The target was an IS630 family transposase from Pseudomonadota.

Target sequence: MRVAPTVTLTSEELSELSRIVASRLSSVRLSLRARMILLAAEGLQNKEIAERLGVDRVQVAGWRKRYLEQRLAGIELDLPRGPIR

Starting minibinder: SERYFVPLDGERREVSLEEAKRLSREFVEKNKKVPSKPAIFITSVYSEKGRISYWFAFDEKGEPYVIKLILPKGSIDREPEVISVEEFLALQ

In silico complex, binder last:
Amino acid sequence: MRVAPTVTLTSEELSELSRIVASRLSSVRLSLRARMILLAAEGLQNKEIAERLGVDRVQVAGWRKRYLEQRLAGIELDLPRGPIR
Amino acid sequence: SERYFVPLDGERREVSLEEAKRLSREFVEKNKKVPSKPAIFITSVYSEKGRISYWFAFDEKGEPYVIKLILPKGSIDREPEVISVEEFLALQ
């Protein structure tokens, strides 16, 4: 599929993602995911986002999908694969 | 030399700063009373120092403001700036 689903943000969601990207307290991985979502919301397709950020297009598609389904919660934590706690 | 891009007709098109400002006024008027409080991408600008994106946002009272995201080349972003719509329109 060449056209990724549109990401539409509320003003509150934009502020959240912008703060994450700017904050020195955000992990590098979280900041990168927030950048993917912001670029998607600007209308860039996964290939362009991946090229711009130096990451795999499949990763971009995955984080976009998780954000569409779960918003911030979908990107805040690494993918679950840890121990039974 | 800065280059400004806006979304038009489903495409990103290069425009002058003055045209981006004019479109911003139209976005403000069109969205003043939208109850969902959408964030609306206004324009991105590319320069030798990096990329800046301007976004239209609304506070809890529905009043518009602008978030300026500065994305330097190859580095972690700086804190976003919040500016007024009037301040954005006054850019030179």

All structures and binding outcomes here were predicted in silico, and none was measured.

## Mutant 1

The binder received glutamate in place of Tyr46, which had hydrogen-bonded to the target's Arg52 and rested against it. The predicted verdict on binding: worsened. No reliable pose emerged, so the cause was unclear, but an opposite charge apparently could not stand in for the tyrosine.

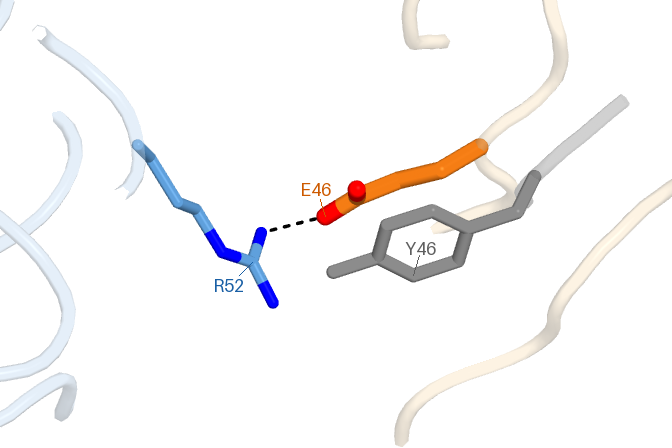
Glutamate in place of Tyr46 near target Arg52, with the old side chain gray, the new one orange and target residues blue. Each close-up shows one of several predicted models, with close polar atoms joined by dashes; the text follows the consensus of the predictions, so the two can differ.

## Mutant 2

This mutant had threonine in place of Pro38, histidine in place of Ala39 and leucine in place of Arg78. Pro38's backbone had bonded to target Ser11, and Arg78 had grazed target Ala22. Ala39 had paired backbones with target Leu9 and nestled against that residue and Leu14.

The substitutions sharply reduced predicted affinity. The complex could not be modelled with confidence; histidine may have crowded the leucines, but its effect was not isolated.

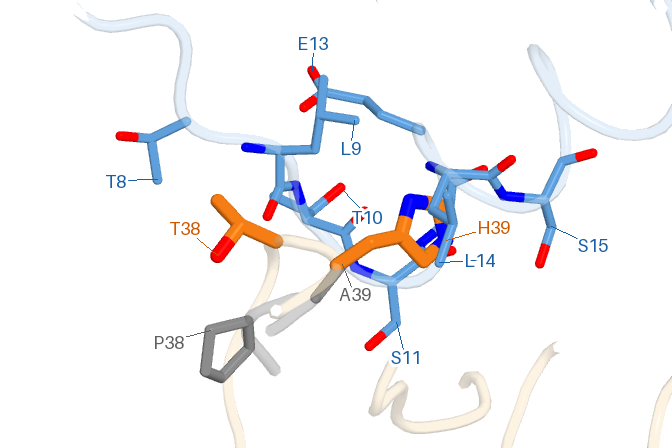
Histidine in place of Ala39 and threonine in place of Pro38, overlaid on the earlier pose beside target Thr8 through Ser15.

## Mutant 3

One change was made: glycine in place of Pro38, the loop residue whose backbone bonded to target Ser11. The computed outcome was a steep decline in binding, with no dependable pose. Proline restricts a backbone and glycine frees it, so the starting interface may have relied on a stiff loop here.

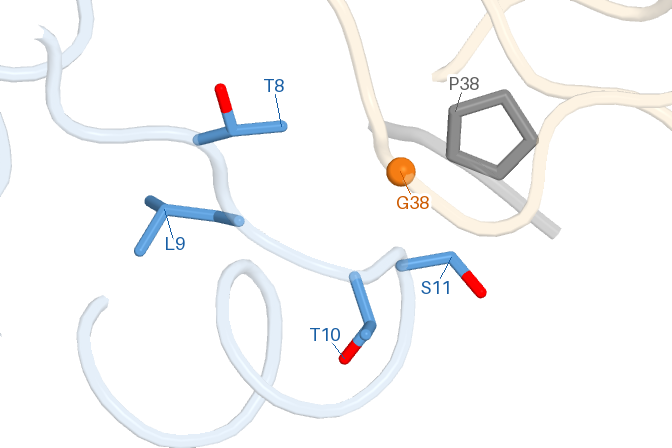
Glycine in place of Pro38, beside target Thr8 through Ser11.

## Mutant 4

Next came serine in place of Trp55 and phenylalanine in place of Leu69. Trp55 had covered the target's Leu9, Leu14, Ala41 and Glu42, while Leu69 had met target Ser18 and Leu38. With both introduced, predicted binding weakened greatly and the pose became uncertain. Serine probably left that largely nonpolar patch uncovered, though the bulkier phenylalanine could also have interfered.

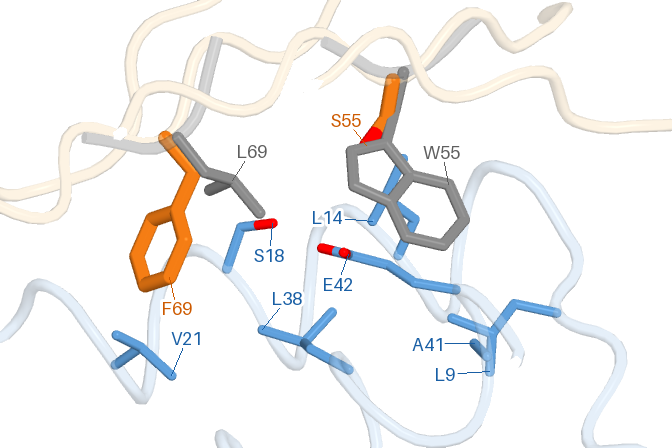
Serine in place of Trp55 and phenylalanine in place of Leu69, overlaid on the earlier pose near target Leu9, Leu14, Leu38 and Glu42.

## Mutant 5

The mutations were valine in place of Phe41, which had leaned on target Glu42, and proline in place of Ile52, which had made no consistent target contact. The modelled verdict: much worse, with no trustworthy pose. Proline lacks the amide hydrogen used in strand pairing and may have disturbed the binder's sheet, although the two effects were not separated.

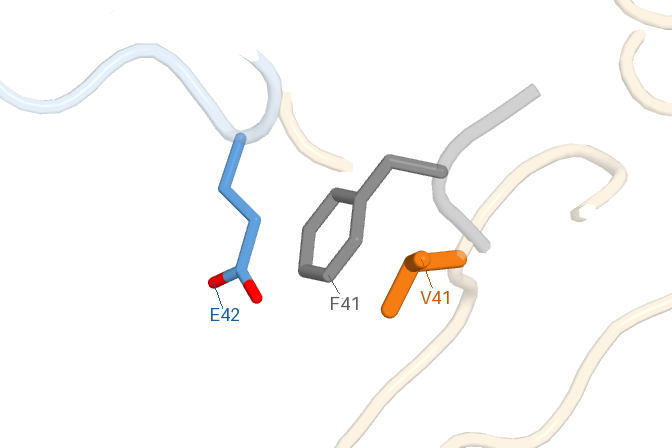
Valine in place of Phe41, overlaid on the earlier pose beside target Glu42.

## Mutant 6

This mutant combined glycine in place of Pro38, isoleucine in place of Asp77 and tryptophan in place of Arg78. The old residues had, respectively, made a backbone bond to target Ser11, formed a salt bridge with target Arg35 and brushed target Ala22. The substitutions greatly enhanced predicted affinity, and this mutant replaced the start as the running best.

Trp78 paired backbones with target Val21 and lay against the target's Val21, Arg35, Leu38 and Leu39. Ile77 settled on target Ala22, and the binder's Ile76 on target Arg35. Gly38 made only faint contact, and the losses included Tyr46's hydrogen bond to target Arg52 and Ala57's packing on target Ser11. Since the glycine alone had been harmful, the gain probably came from positions 77 and 78, where burying nonpolar surface could outweigh the lost salt bridge.

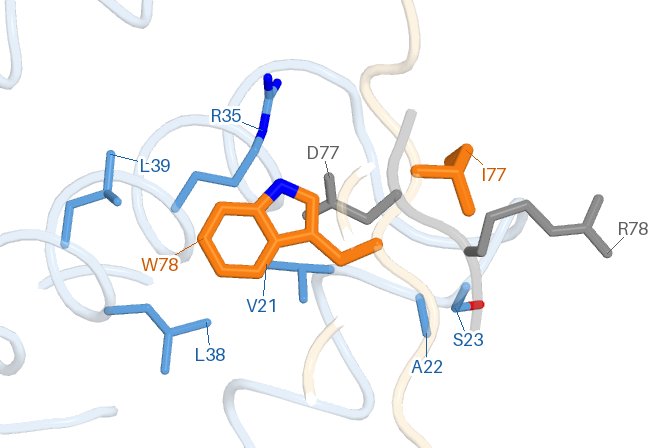
Tryptophan in place of Arg78 and isoleucine in place of Asp77 near target Val21, Ala22, Arg35, Leu38 and Leu39, with the old binder overlaid on the new pose.

## Mutant 7

The binder took tyrosine in place of Arg12, tryptophan in place of Gly38 and asparagine in place of Arg51. Arg12 had touched the target's Gly43 and Leu44, bridged to its Glu48 and sat near its like-charged Arg52. Gly38 had skimmed target Leu9 through Ser11, and Arg51 had formed a salt bridge with target Glu42.

The predicted outcome was essentially no change, so the running best stood. Tyr12 and Asn51 both hydrogen-bonded to target Arg52, and Trp38 lay along target Thr8 through Thr10. These gains may have offset the loss of the salt bridges and of Ala39's packing on target Leu9.

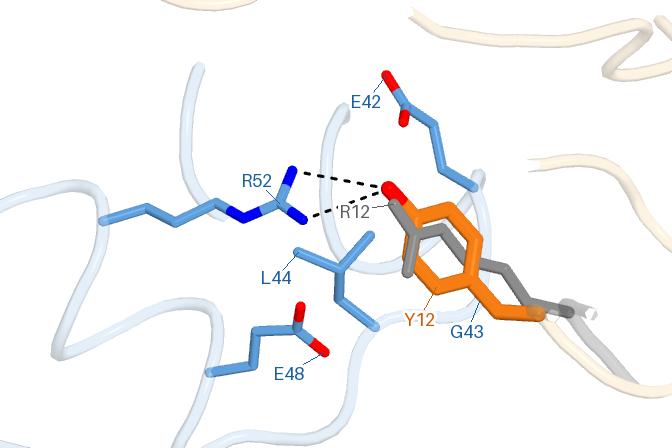
Tyrosine in place of Arg12, among target Glu42, Gly43, Leu44, Glu48 and Arg52.

## Mutant 8

Here the mutations were glutamine in place of Phe58, alanine in place of Ile67 and lysine in place of Ile77. Phe58's backbone had bonded to target Ser11, and the isoleucines had contacted target Leu14 and Ala22, respectively.

When these were introduced, computed binding stayed about the same, and none was kept. Gln58 retained the backbone bond, and Lys77 still reached target Ala22 despite the target's nearby Arg24. Ala67 scarcely reached target Leu14, a loss perhaps balanced by the binder's Pro80 settling on target Ser18.

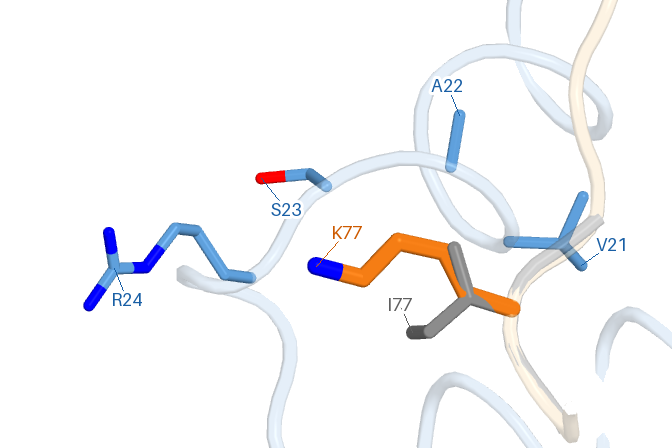
Lysine in place of Ile77, beside target Val21 through Arg24.

## Mutant 9

The only mutation was threonine in place of Ile67, which had rested on target Leu14. The predicted verdict: far worse. Thr67 held no stable contact with the target. Alanine had been tolerated here alongside other mutations, so a polar hydroxyl at a greasy contact seemed a likelier cause than smaller size.

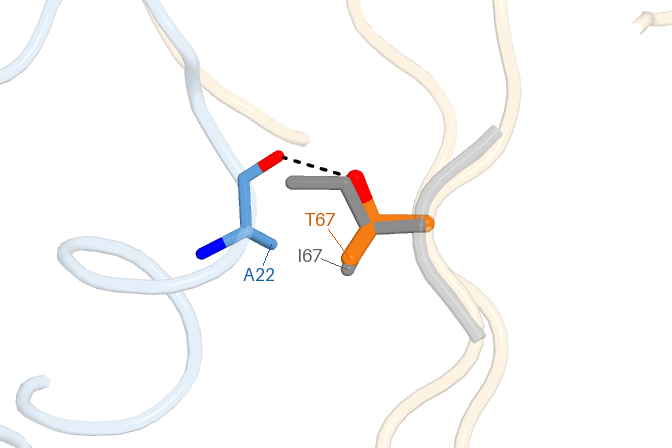
Threonine in place of Ile67, with target Ala22 drawn and the old binder overlaid on the new pose.

## Mutant 10

The same contact with target Leu14 was varied with methionine in place of Ile67. The substitution enhanced predicted affinity and was carried into the running best. Met67 still lay against that leucine, and the binder's Ala57 regained contact with target Ser11. A flexible, unbranched hydrophobic chain may have let the surfaces fit more closely.

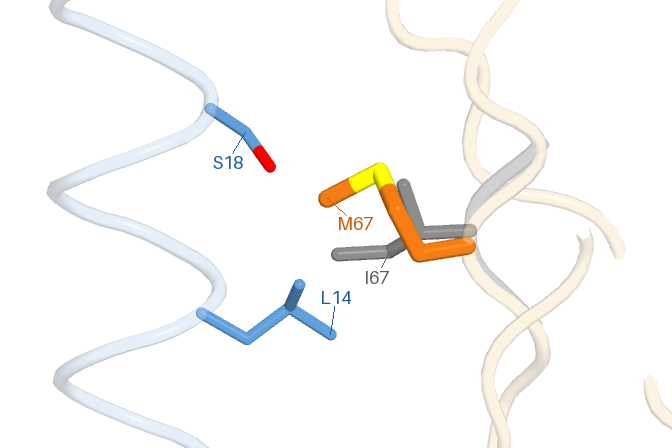
Methionine in place of Ile67, near target Leu14 and Ser18.

## Mutant 11

The changes were leucine in place of Ala39, histidine in place of Phe41 and isoleucine in place of Trp78. Ala39 had sat against target Leu9 and Leu14, Phe41 against target Glu42, and Trp78 across target Val21, Arg35, Leu38 and Leu39.

The modelled outcome was a large decline, without a convincing pose. Crowding at position 39 and loss of the broad tryptophan ring were both plausible causes, but no single mutation could be blamed.

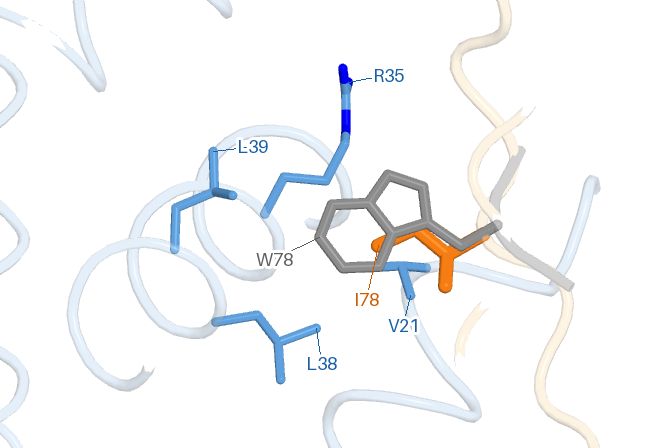
Isoleucine in place of Trp78, overlaid on the earlier pose by target Val21, Arg35, Leu38 and Leu39.

## Mutant 12

This mutant carried serine in place of Ala39, the partner of target Leu9 and Leu14, and proline in place of Ile76, by then only brushing target Val21 and Arg35. With the pair introduced, predicted binding weakened.

Ser39 kept the backbone pairing and added a hydrogen bond to target Leu9's backbone, but stopped packing against that residue. Pro76 remained marginal. The polar bond may have been a poor trade for nonpolar contact, or proline may have strained its loop.

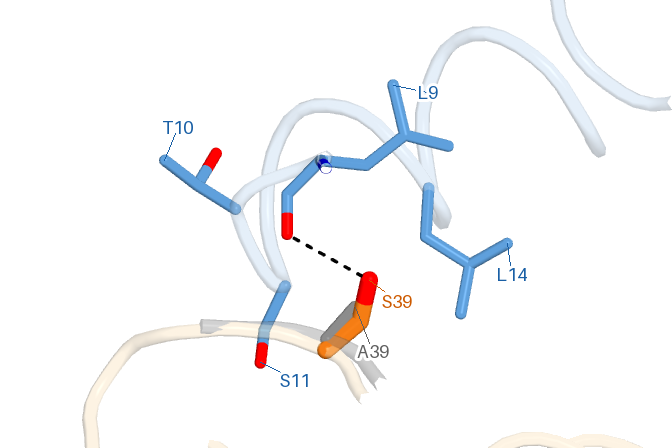
Serine in place of Ala39, near target Leu9, Thr10, Ser11 and Leu14.

## Mutant 13

The binder received isoleucine in place of Phe58, whose backbone had bonded to target Ser11. The computed verdict: steady, leaving the running best unchanged. Ile58 kept that bond, although the binder's Gly38 lost a backbone bond it had by then formed to the same serine. The side chain at 58 probably mattered little because the main chain made the contact.

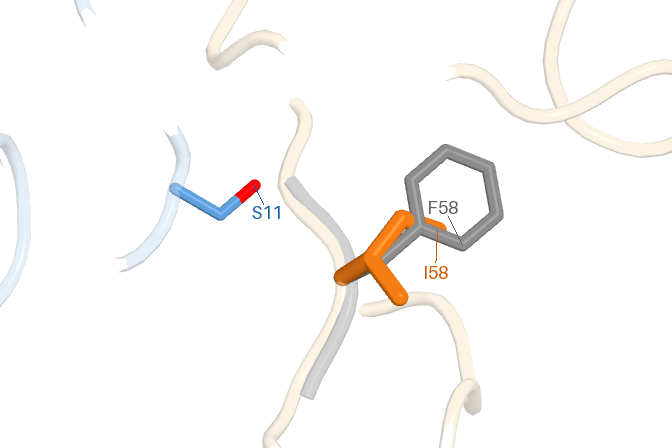
Isoleucine in place of Phe58, beside target Ser11.

## Mutant 14

The mutations were arginine in place of Lys37, whose backbone had bonded to target Ser11, and isoleucine in place of Phe41, which had touched target Glu42. The substitutions were neutral for predicted affinity and were not retained. Both contacts survived, and Arg37 added a salt bridge to target Glu12. Such bridges often contribute little when water competes for the charges, which may have applied here.

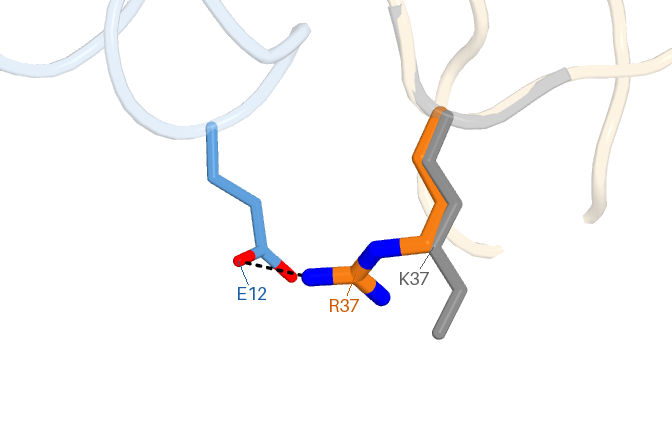
Arginine in place of Lys37, near target Glu12.

## Mutant 15

The binder took arginine in place of Ala39, next to target Leu9 and Leu14, and tryptophan in place of Phe41, next to target Glu42. The predicted outcome was a severe decline.

Arg39 lost the backbone pairing and lay on target Thr8, while Trp41 found no lasting contact. The binder's Ile40 moved onto target Leu9, Thr10 and Leu14, and its Arg12 left target Leu44 and Glu48. This suggested that one or both larger side chains had pushed the interface out of register.

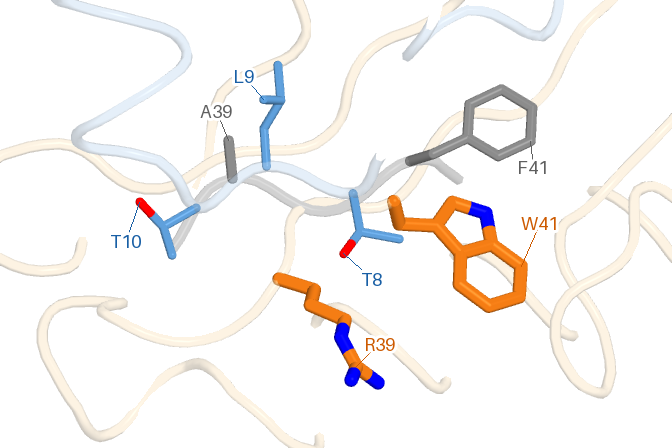
Arginine in place of Ala39 and tryptophan in place of Phe41 near target Thr8 through Thr10, with the old binder overlaid on the new pose.

## Mutant 16

Arginine in place of Lys37, the backbone partner of target Ser11, was then tested alone. When it was introduced, modelled binding stayed about level, and the running best held. The backbone bonds persisted, but the salt bridge to target Glu12 did not reappear, suggesting that it had been incidental.

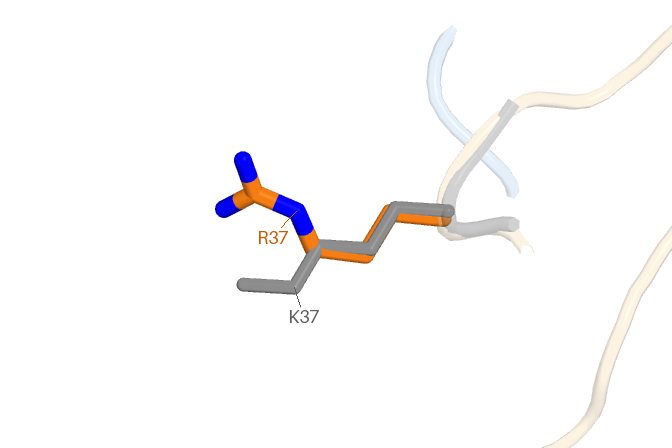
Arginine in place of Lys37, with no target residue near enough to be drawn.

## Mutant 17

This mutant had glutamine in place of Arg51, which had formed a salt bridge with target Glu42, and isoleucine in place of Leu69, which had lightly touched target Leu14, Ser18 and Leu38. The predicted verdict: improved, making it the running best.

Gln51 hydrogen-bonded to the target's Glu42 and Arg52, while Ile69 stayed peripheral. The binder's Ser44 gained a hydrogen bond to target Glu42, and its Arg12 switched salt bridges from target Glu48 to Glu42. An amide can both donate and accept hydrogen bonds, which probably suited this pair of opposite charges, though a contribution from Ile69 could not be excluded.

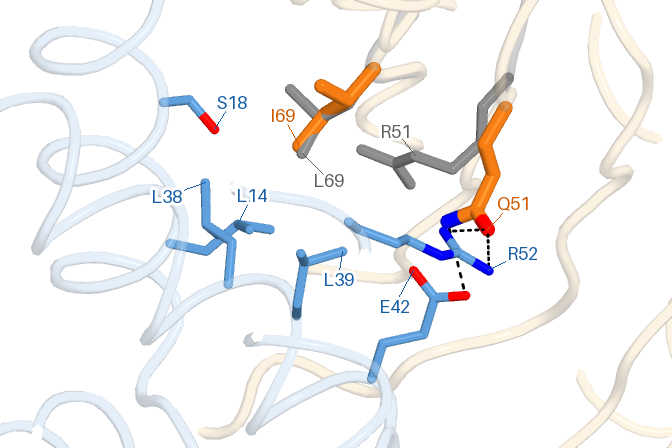
Glutamine in place of Arg51 and isoleucine in place of Leu69, with target Leu14, Ser18, Leu38, Leu39, Glu42 and Arg52.

## What the predictions favored

Mutant 17 was the best overall, with predicted binding far better than the start. It carried the new residues Gly38, Gln51, Met67, Ile69, Ile77 and Trp78.

Final sequence: SERYFVPLDGERREVSLEEAKRLSREFVEKNKKVPSKGAIFITSVYSEKGQISYWFAFDEKGEPYVMKIILPKGSIIWEPEVISVEEFLALQ

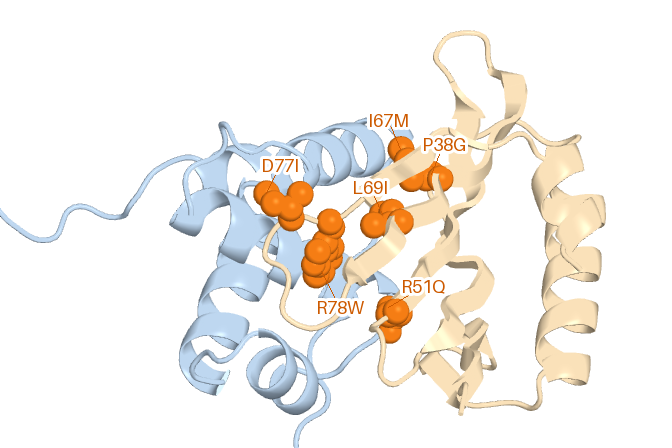
The final complex, with the target pale blue, the binder pale orange and side chains that differ from the start as orange spheres.

The predictions favored hydrophobic cover for two target patches. Around target Leu9 and Leu14, that meant a small Ala39, a broad Trp55 and a nonpolar residue at binder position 67, where methionine did best. Around target Val21, Ala22, Leu38 and Leu39, it meant Trp78 with Ile77 beside it, although lysine was tolerated at 77 in one combination.

At the target's Glu42 and Arg52, the favored design offered a polar network from Arg12, Ser44, Gln51 and Ser53, flanked by Phe41 and Tyr46. Binder positions 37 and 58 held target Ser11 through their backbones and accepted the replacements tried.

The clearest things to avoid were threonine at 67 and, in the starting background, glutamate at 46 or glycine alone at 38. Predicted binding also fell in every mutant that enlarged Ala39, replaced Trp55 or Trp78, or put proline in the strand at 52, though each of those came with other mutations.